The target is a HIT domain-containing protein from the Parcubacteria group.

Target sequence: MSCIFCKIVKKEIPSDVVYEDEEILGFKDVNPEAPVHLLFVPKKHIEWTDKLSEKDLFFLAKLLSIAKKVAIEKNIFKACKFIFNVGNTGDILHIHLHLLGGWKEKIPRHNI

Starting minibinder: MKHFDPEKLPKKLKFVFGGKPKTLFFRVDGKIIYLEIDGKEMFKAEEITEEDLYEVLKLFQKLQ

Folding the sequences together gives this model.
């Protein structure tokens, strides 16, 4: 069973990487909904369930901390959104955190 | 400095949501961090830590 984010993590599909460590990959969304639209994913394939371990929840909290760090480095933190979409918000079940920002004026009220 | 208040969040989550929420997001506007679930403002704070985020995610999972 193929997962597009797993393939990106394994470098089987090219991506524009903005952050990488041993556990987390951050890269540009190919269909951006904002001037800056990044995805942060655990390298391990994790899907939302009601049975995620405390270790998995800690990794998900780390995604937001990493995304916050990147938002600060890109000078967009003061006007941005960090989004987890759970369930069928798209075709990709691999957990991913959206960072949206870079608007020159006002944060849009509606996002992806 | 306002901080995430863990005593208030579980009551808000249970009261507001009769079904399974689909979206958890943090919206930053200036120095204020807004926690929103399915487009509803649950909390706002000037600071959020990894431990706060872990507790929020843990509570959010219980709603799934």
């Amino acid at each position: 069973m193929s997962c597009i984010f797993c393939k990106i993590v394994k470098k089987e599909i090219p991506s524009d990487v903005v952050y990488e460590d041993e556990e987390i990959l951050g890269f540009k969304d190919v269909n951006p909904e904002a001037p800056v639209h990044l995805l942060f994913v655990p390298k391990k394939h994790i899907e939302w369930t009601d049975k995620l371990s405390e270790k998995d929840l800690f990794f998900l909290a780390k995604l937001l901390s990493i995304a916050k760090k990147v938002a600060i480095e890109k000078n967009i933190f003061k006007a941005c959104k960090f989004i987890f979409n759970v369930g069928n918000t798209g075709d990709i079940l691999h957990i991913h955190l959206h960072l949206l920002g870079g608007w020159k004026e006002k944060i849009p009220r509606h996002n992806i | 400095m306002k901080h995430f208040d863990p005593e208030k969040l579980p009551k808000k989550l249970k009261f507001v949501f009769g079904g399974k929420p689909k979206t958890l997001f943090f919206r930053v506007d200036g120095k204020i961090i807004y926690l929103e679930i399915d487009g509803k403002e649950m909390f706002k704070a000037e600071e959020i830590t990894e431990e706060d985020l872990y507790e929020v995610l843990k509570l959010f999972q219980k709603l799934q």

All structures here are predicted, and every outcome is computed from them rather than measured.

## Mutant 1

F26M/R27P is predicted to be highly deleterious. In the starting baseline, these residues of the binder's first strand rest against the target: Phe26 on Leu64 and Phe82, and Arg27 on Lys81 and Ile107. The mutant cannot be placed reliably. Proline may distort a strand that pairs with the target's backbone, though the two swaps cannot be judged separately.

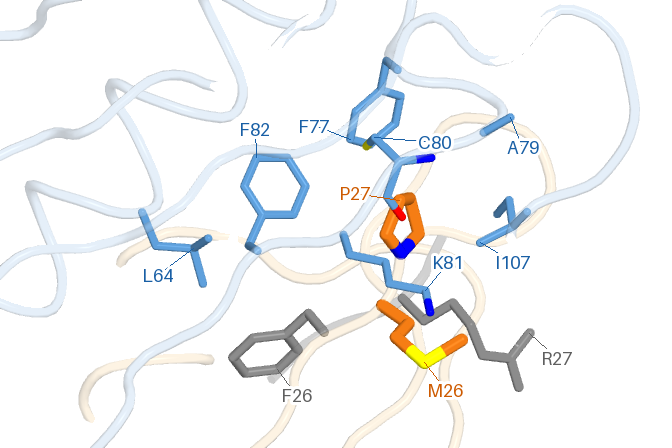
F26M/R27P laid onto the earlier pose, with old side chains gray, new ones orange and target residues, including Leu64, Lys81 and Phe82, blue. Throughout, dashed lines are the polar contacts of just the one model drawn; the discussion ignores those that don't recur across predictions.

## Mutant 2

With R27M/V28L/Q61M, the modelled interaction gets much weaker. Binder Val28 normally fits against target Phe77, Lys78, Cys80 and Phe82, while Gln61, on the binder's second helix, hydrogen-bonds to the backbone of target Leu52. No dependable pose emerges. Crowding at 28 and the loss of polar groups at 27 and 61 are all possible causes.

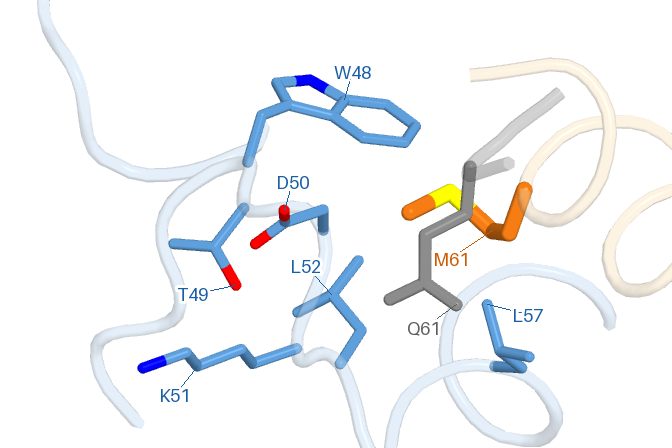
Q61M beside target Asp50, Leu52 and Leu57.

## Mutant 3

Q61Y alone is expected to hurt. The binder's glutamine lies against target Asp50, Leu52 and Leu57, and with tyrosine the binder's placement becomes uncertain. The long aromatic side chain may be unable to reproduce glutamine's hydrogen bond to this target loop.

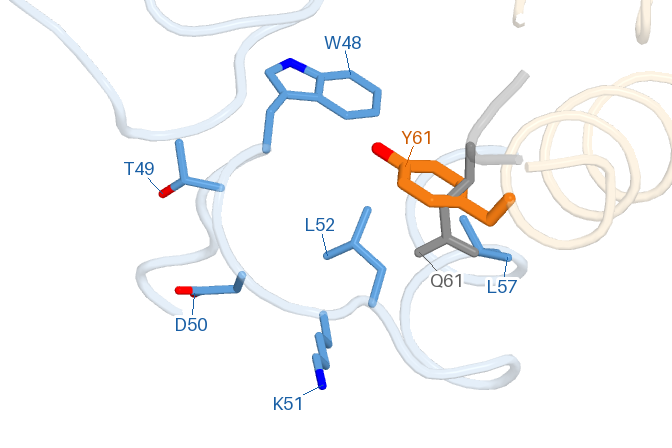
Q61Y near the target loop from Trp48 to Leu52.

## Mutant 4

V28S/L53F/L57F is computed to be unfavorable. In the baseline helix, binder Leu53 touches target Ala61 and Leu64, and binder Leu57 sits among target Trp48, Leu60, Ala61 and Phe84. The mutant enlarges both leucines and makes the strand's valine small and polar. Without a trustworthy pose, the cost cannot be assigned to any one swap.

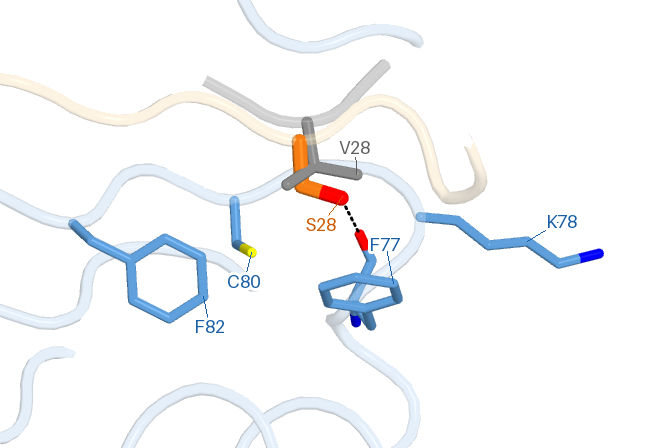
V28S with target Phe77, Lys78, Cys80 and Phe82.

## Mutant 5

F26Q/V28M/L57Y is predicted to be very harmful. All three binder positions face largely nonpolar target surface, and the mutant has no convincing placement. Burying the polar groups of glutamine and tyrosine could be costly, as could fitting a longer chain at 28.

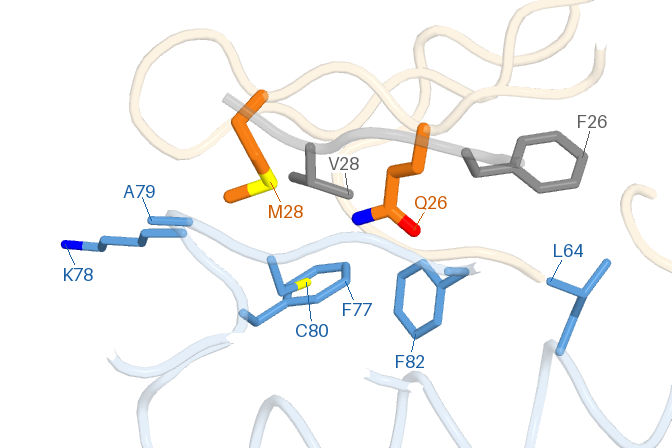
F26Q/V28M near target Leu64, Phe77 and Phe82.

## Mutant 6

R27E/E50A/F60G makes the modelled interaction far weaker. The swaps reverse a charge beside target Lys81, remove the side chain that hydrogen-bonds to target Ser65, and delete a ring that covers target Trp48 and Val86. Glycine may also loosen the binder's helix, but the pose is too uncertain to distinguish these effects.

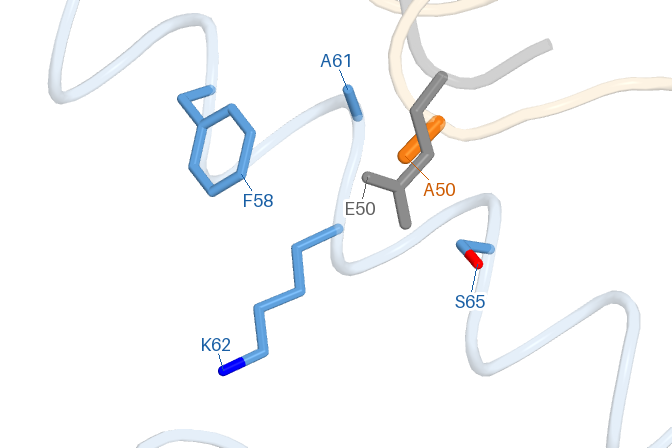
E50A beside target Ala61, Lys62 and Ser65.

## Mutant 7

F25V/Q61H is predicted to be highly beneficial, and both swaps enter the baseline. Binder Val25 touches target Ile83, as phenylalanine does. Binder His61 keeps glutamine's neighbors but hydrogen-bonds to the target backbone at Thr49 instead of Leu52, and binder Glu50 gains contact with target Ala61. A compact polar ring plausibly suits the target loop, although either swap could account for the gain.

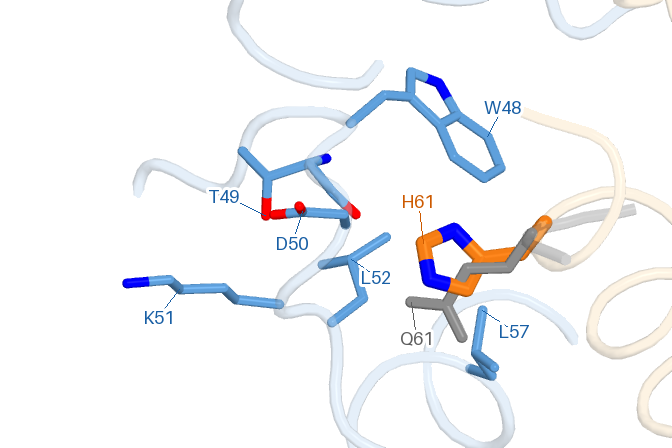
Q61H with target Thr49, Asp50, Leu52 and Leu57.

## Mutant 8

L53F is expected to help and is carried forward. The ring keeps leucine's contacts with target Ala61 and Leu64 and reaches Ser65, probably covering the target helix more fully. Binder Ile33 now touches target Phe77, and hydrogen bonds form from the binder's Ile48 backbone to target Lys68 and from binder His61 to the target's Leu52 backbone. These gains appear to outweigh lost contacts with target Phe82 and Val86. The same swap is present in mutant 4, where its companions may mask its value.

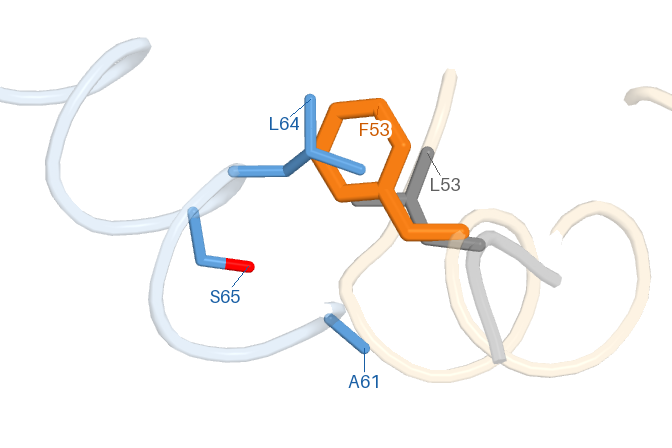
L53F against target Ala61, Leu64 and Ser65.

## Mutant 9

K22L/F26A is computed to be strongly unfavorable. Both binder positions keep their backbone hydrogen bonds, but Leu22 loses the contact with target Gly87, Ala26 cannot reach target Leu64, and the binder shifts. This suggests that strand pairing needs support from side chains, though neither swap is tested alone.

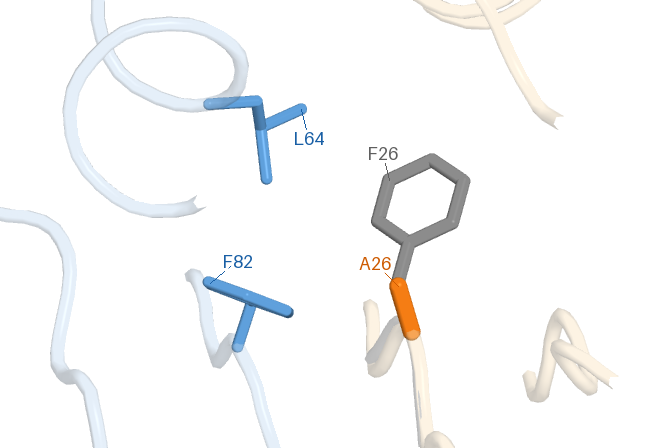
F26A with target Leu64 and Phe82.

## Mutant 10

F43A/E50Q is predicted to be neutral, so the baseline stays. Position 43, on the binder's third strand, has no lasting target contact with either side chain. Binder Gln50 still lies against target Ala61, Lys62 and Ser65 but lacks glutamate's hydrogen bond to Ser65, and binder Ile33 leaves target Phe77. Neither contact appears essential.

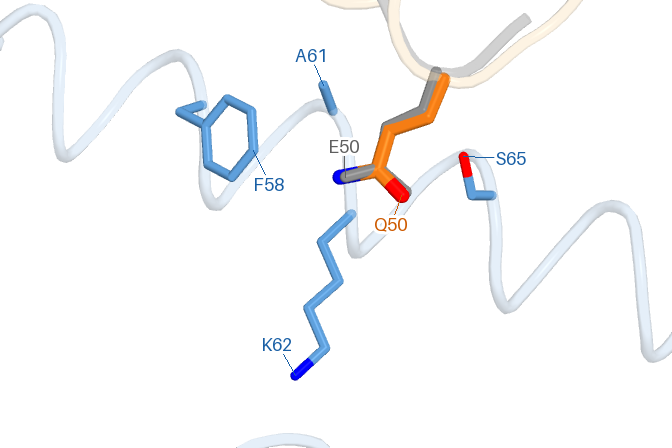
E50Q beside target Ala61, Lys62 and Ser65.

## Mutant 11

The swaps K22R/V25L/H61W weaken the modelled interaction. Binder Arg22 loses contact with target Gly87, while binder Leu25 adds target Lys81. The tryptophan reaches target Trp48 and Val86 and keeps the hydrogen bond to Thr49, but gives up those to the Asp50 and Leu52 backbone. Binder Leu57 also leaves target Leu64. The added nonpolar contact may not repay these losses.

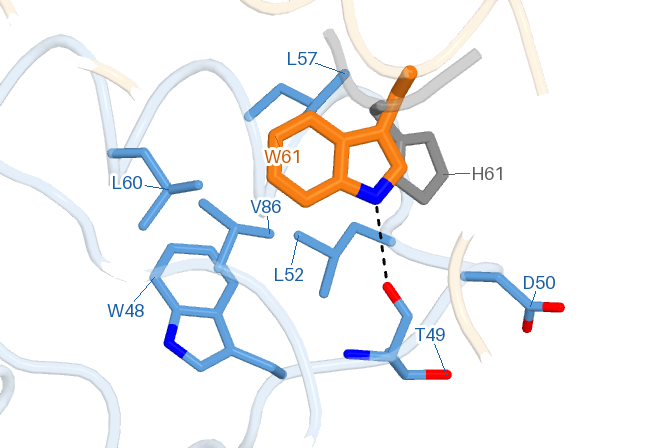
H61W among target Trp48, Thr49, Asp50, Leu52 and Val86.

## Mutant 12

P6F/F43A/E50Q is predicted to be very helpful, and all three swaps join the baseline. It differs from mutant 10 only by P6F, so that swap makes the difference in this setting. The contacts do not explain why, since neither proline nor phenylalanine at this binder loop position touches the target consistently. An effect on the binder's own fold is one possibility.

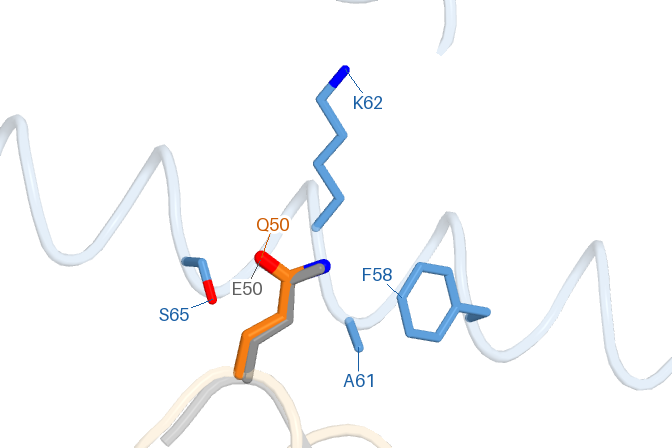
E50Q with target Phe58, Ala61, Lys62 and Ser65.

## Mutant 13

F26E is expected to hurt badly. The binder's phenylalanine bridges Leu64 on the target helix and Phe82 on the target strand, whereas glutamate holds neither. The binder moves, and its Lys22, Thr23 and Leu24 lose their hydrogen bonds to target Val86, Asn85 and Phe84. A charge is probably too costly to bury here, and the strand pairing comes apart with it.

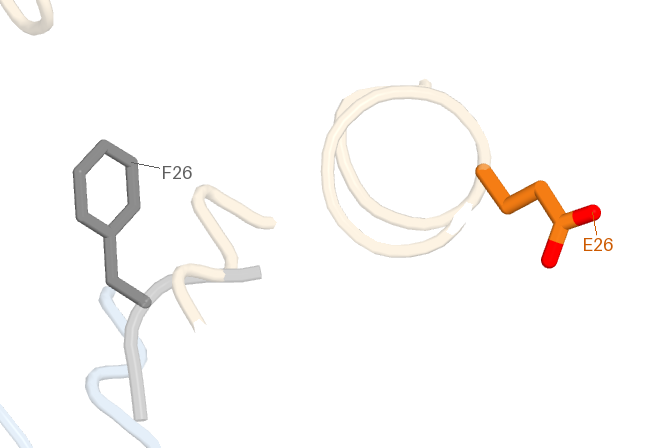
F26E, with the old binder laid onto the new pose and no target residue near enough to draw.

## Mutant 14

For F53I/F60S, the modelled interaction is much weaker. Binder Ile53 keeps target Ala61 and Leu64 but falls short of Ser65, and binder Ser60 loses the ring's contact with target Val86. Binder Gln50 and Leu57 also lose their respective contacts with target Ser65 and Leu64. Removing both rings probably leaves the helix poorly seated, with each swap's share unknown.

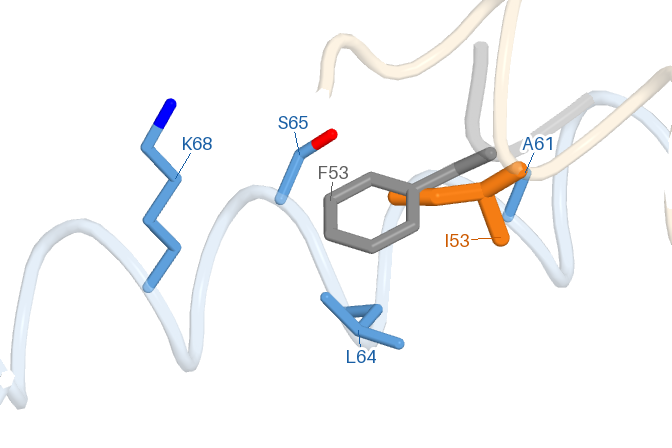
F53I near target Ala61, Leu64, Ser65 and Lys68.

## Mutant 15

V28Y/H61M is predicted to be deleterious. Binder Tyr28 keeps the backbone hydrogen bond to target Cys80 but no longer nestles against that residue. Binder Met61 touches target Trp48, Leu57 and Val86, and cannot donate histidine's hydrogen bonds to the target loop. As in mutant 11, trading those bonds for nonpolar contact may be costly, though the bulky tyrosine could also be responsible.

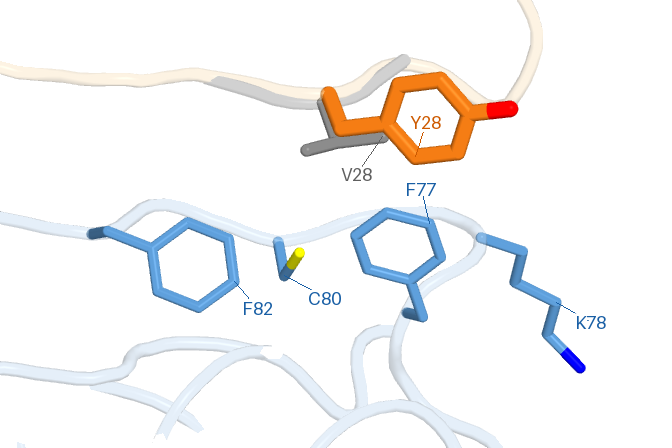
V28Y with target Phe77, Lys78, Cys80 and Phe82.

## Mutant 16

L57W is computed to be highly unfavorable. The binder's leucine fits among target Leu60, Ala61, Leu64 and Phe84. Tryptophan exchanges target Ala61 and Leu64 for target Trp48 and Leu57, while binder His61 loses its packing against target Asp50 and binder Arg27 leaves target Ile107. The indole seems too large for the space that leucine fills.

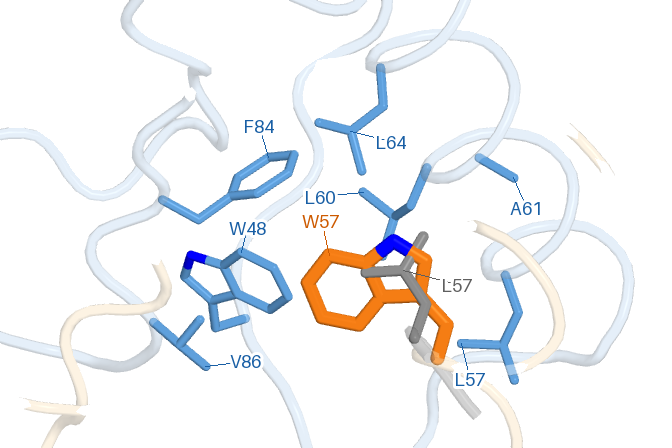
L57W among target Trp48, Leu57, Leu60, Leu64 and Phe84.

## The resulting design

Mutant 12 is the best overall. It carries P6F/F25V/F43A/E50Q/L53F/Q61H, and its modelled interaction is far stronger than that of the start.

Final sequence: MKHFDFEKLPKKLKFVFGGKPKTLVFRVDGKIIYLEIDGKEMAKAEEITQEDFYEVLKLFHKLQ

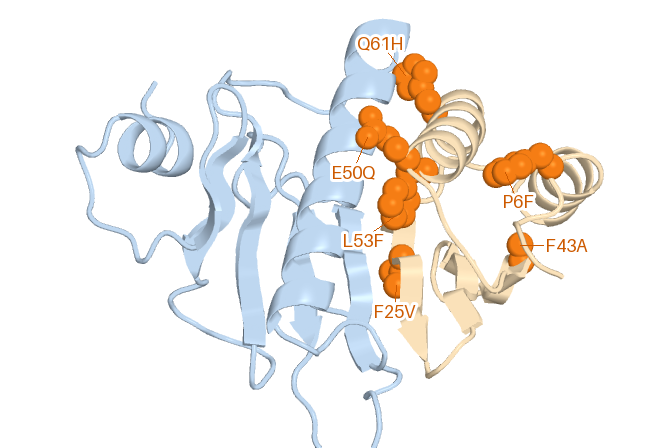
The whole final complex, with the target pale blue, the binder pale orange and side chains that differ from the start as orange spheres.

## What the predictions favor

The predictions favor a binder strand, with its flanking loop residues from 22 to 30, paired along target Lys78 to Gly87. Binder Phe26 appears to anchor it across target Leu64 and Phe82, and every mutant that replaces this ring fares far worse. Valine serves at binder positions 25 and 28, although alternatives there appear only in combined swaps.

On the binder helix, the preferred side chains are phenylalanine at 53 against target Ala61, Leu64 and Ser65, leucine at 57 between the target's helix and strand, and probably phenylalanine at 60 over target Val86. Position 61 seems to want a compact hydrogen-bond donor such as histidine, facing the backbone of target Asp50 and Leu52. Position 50 accepts glutamate or glutamine. Binder Phe6 is worth keeping despite having no steady target contact.

The predictions argue most directly against glutamate at binder position 26, tryptophan at 57 and tyrosine at 61. Combined swaps also caution against proline in the pairing strand, a very small residue at 60, and bulk gained at the expense of hydrogen bonds to the target loop.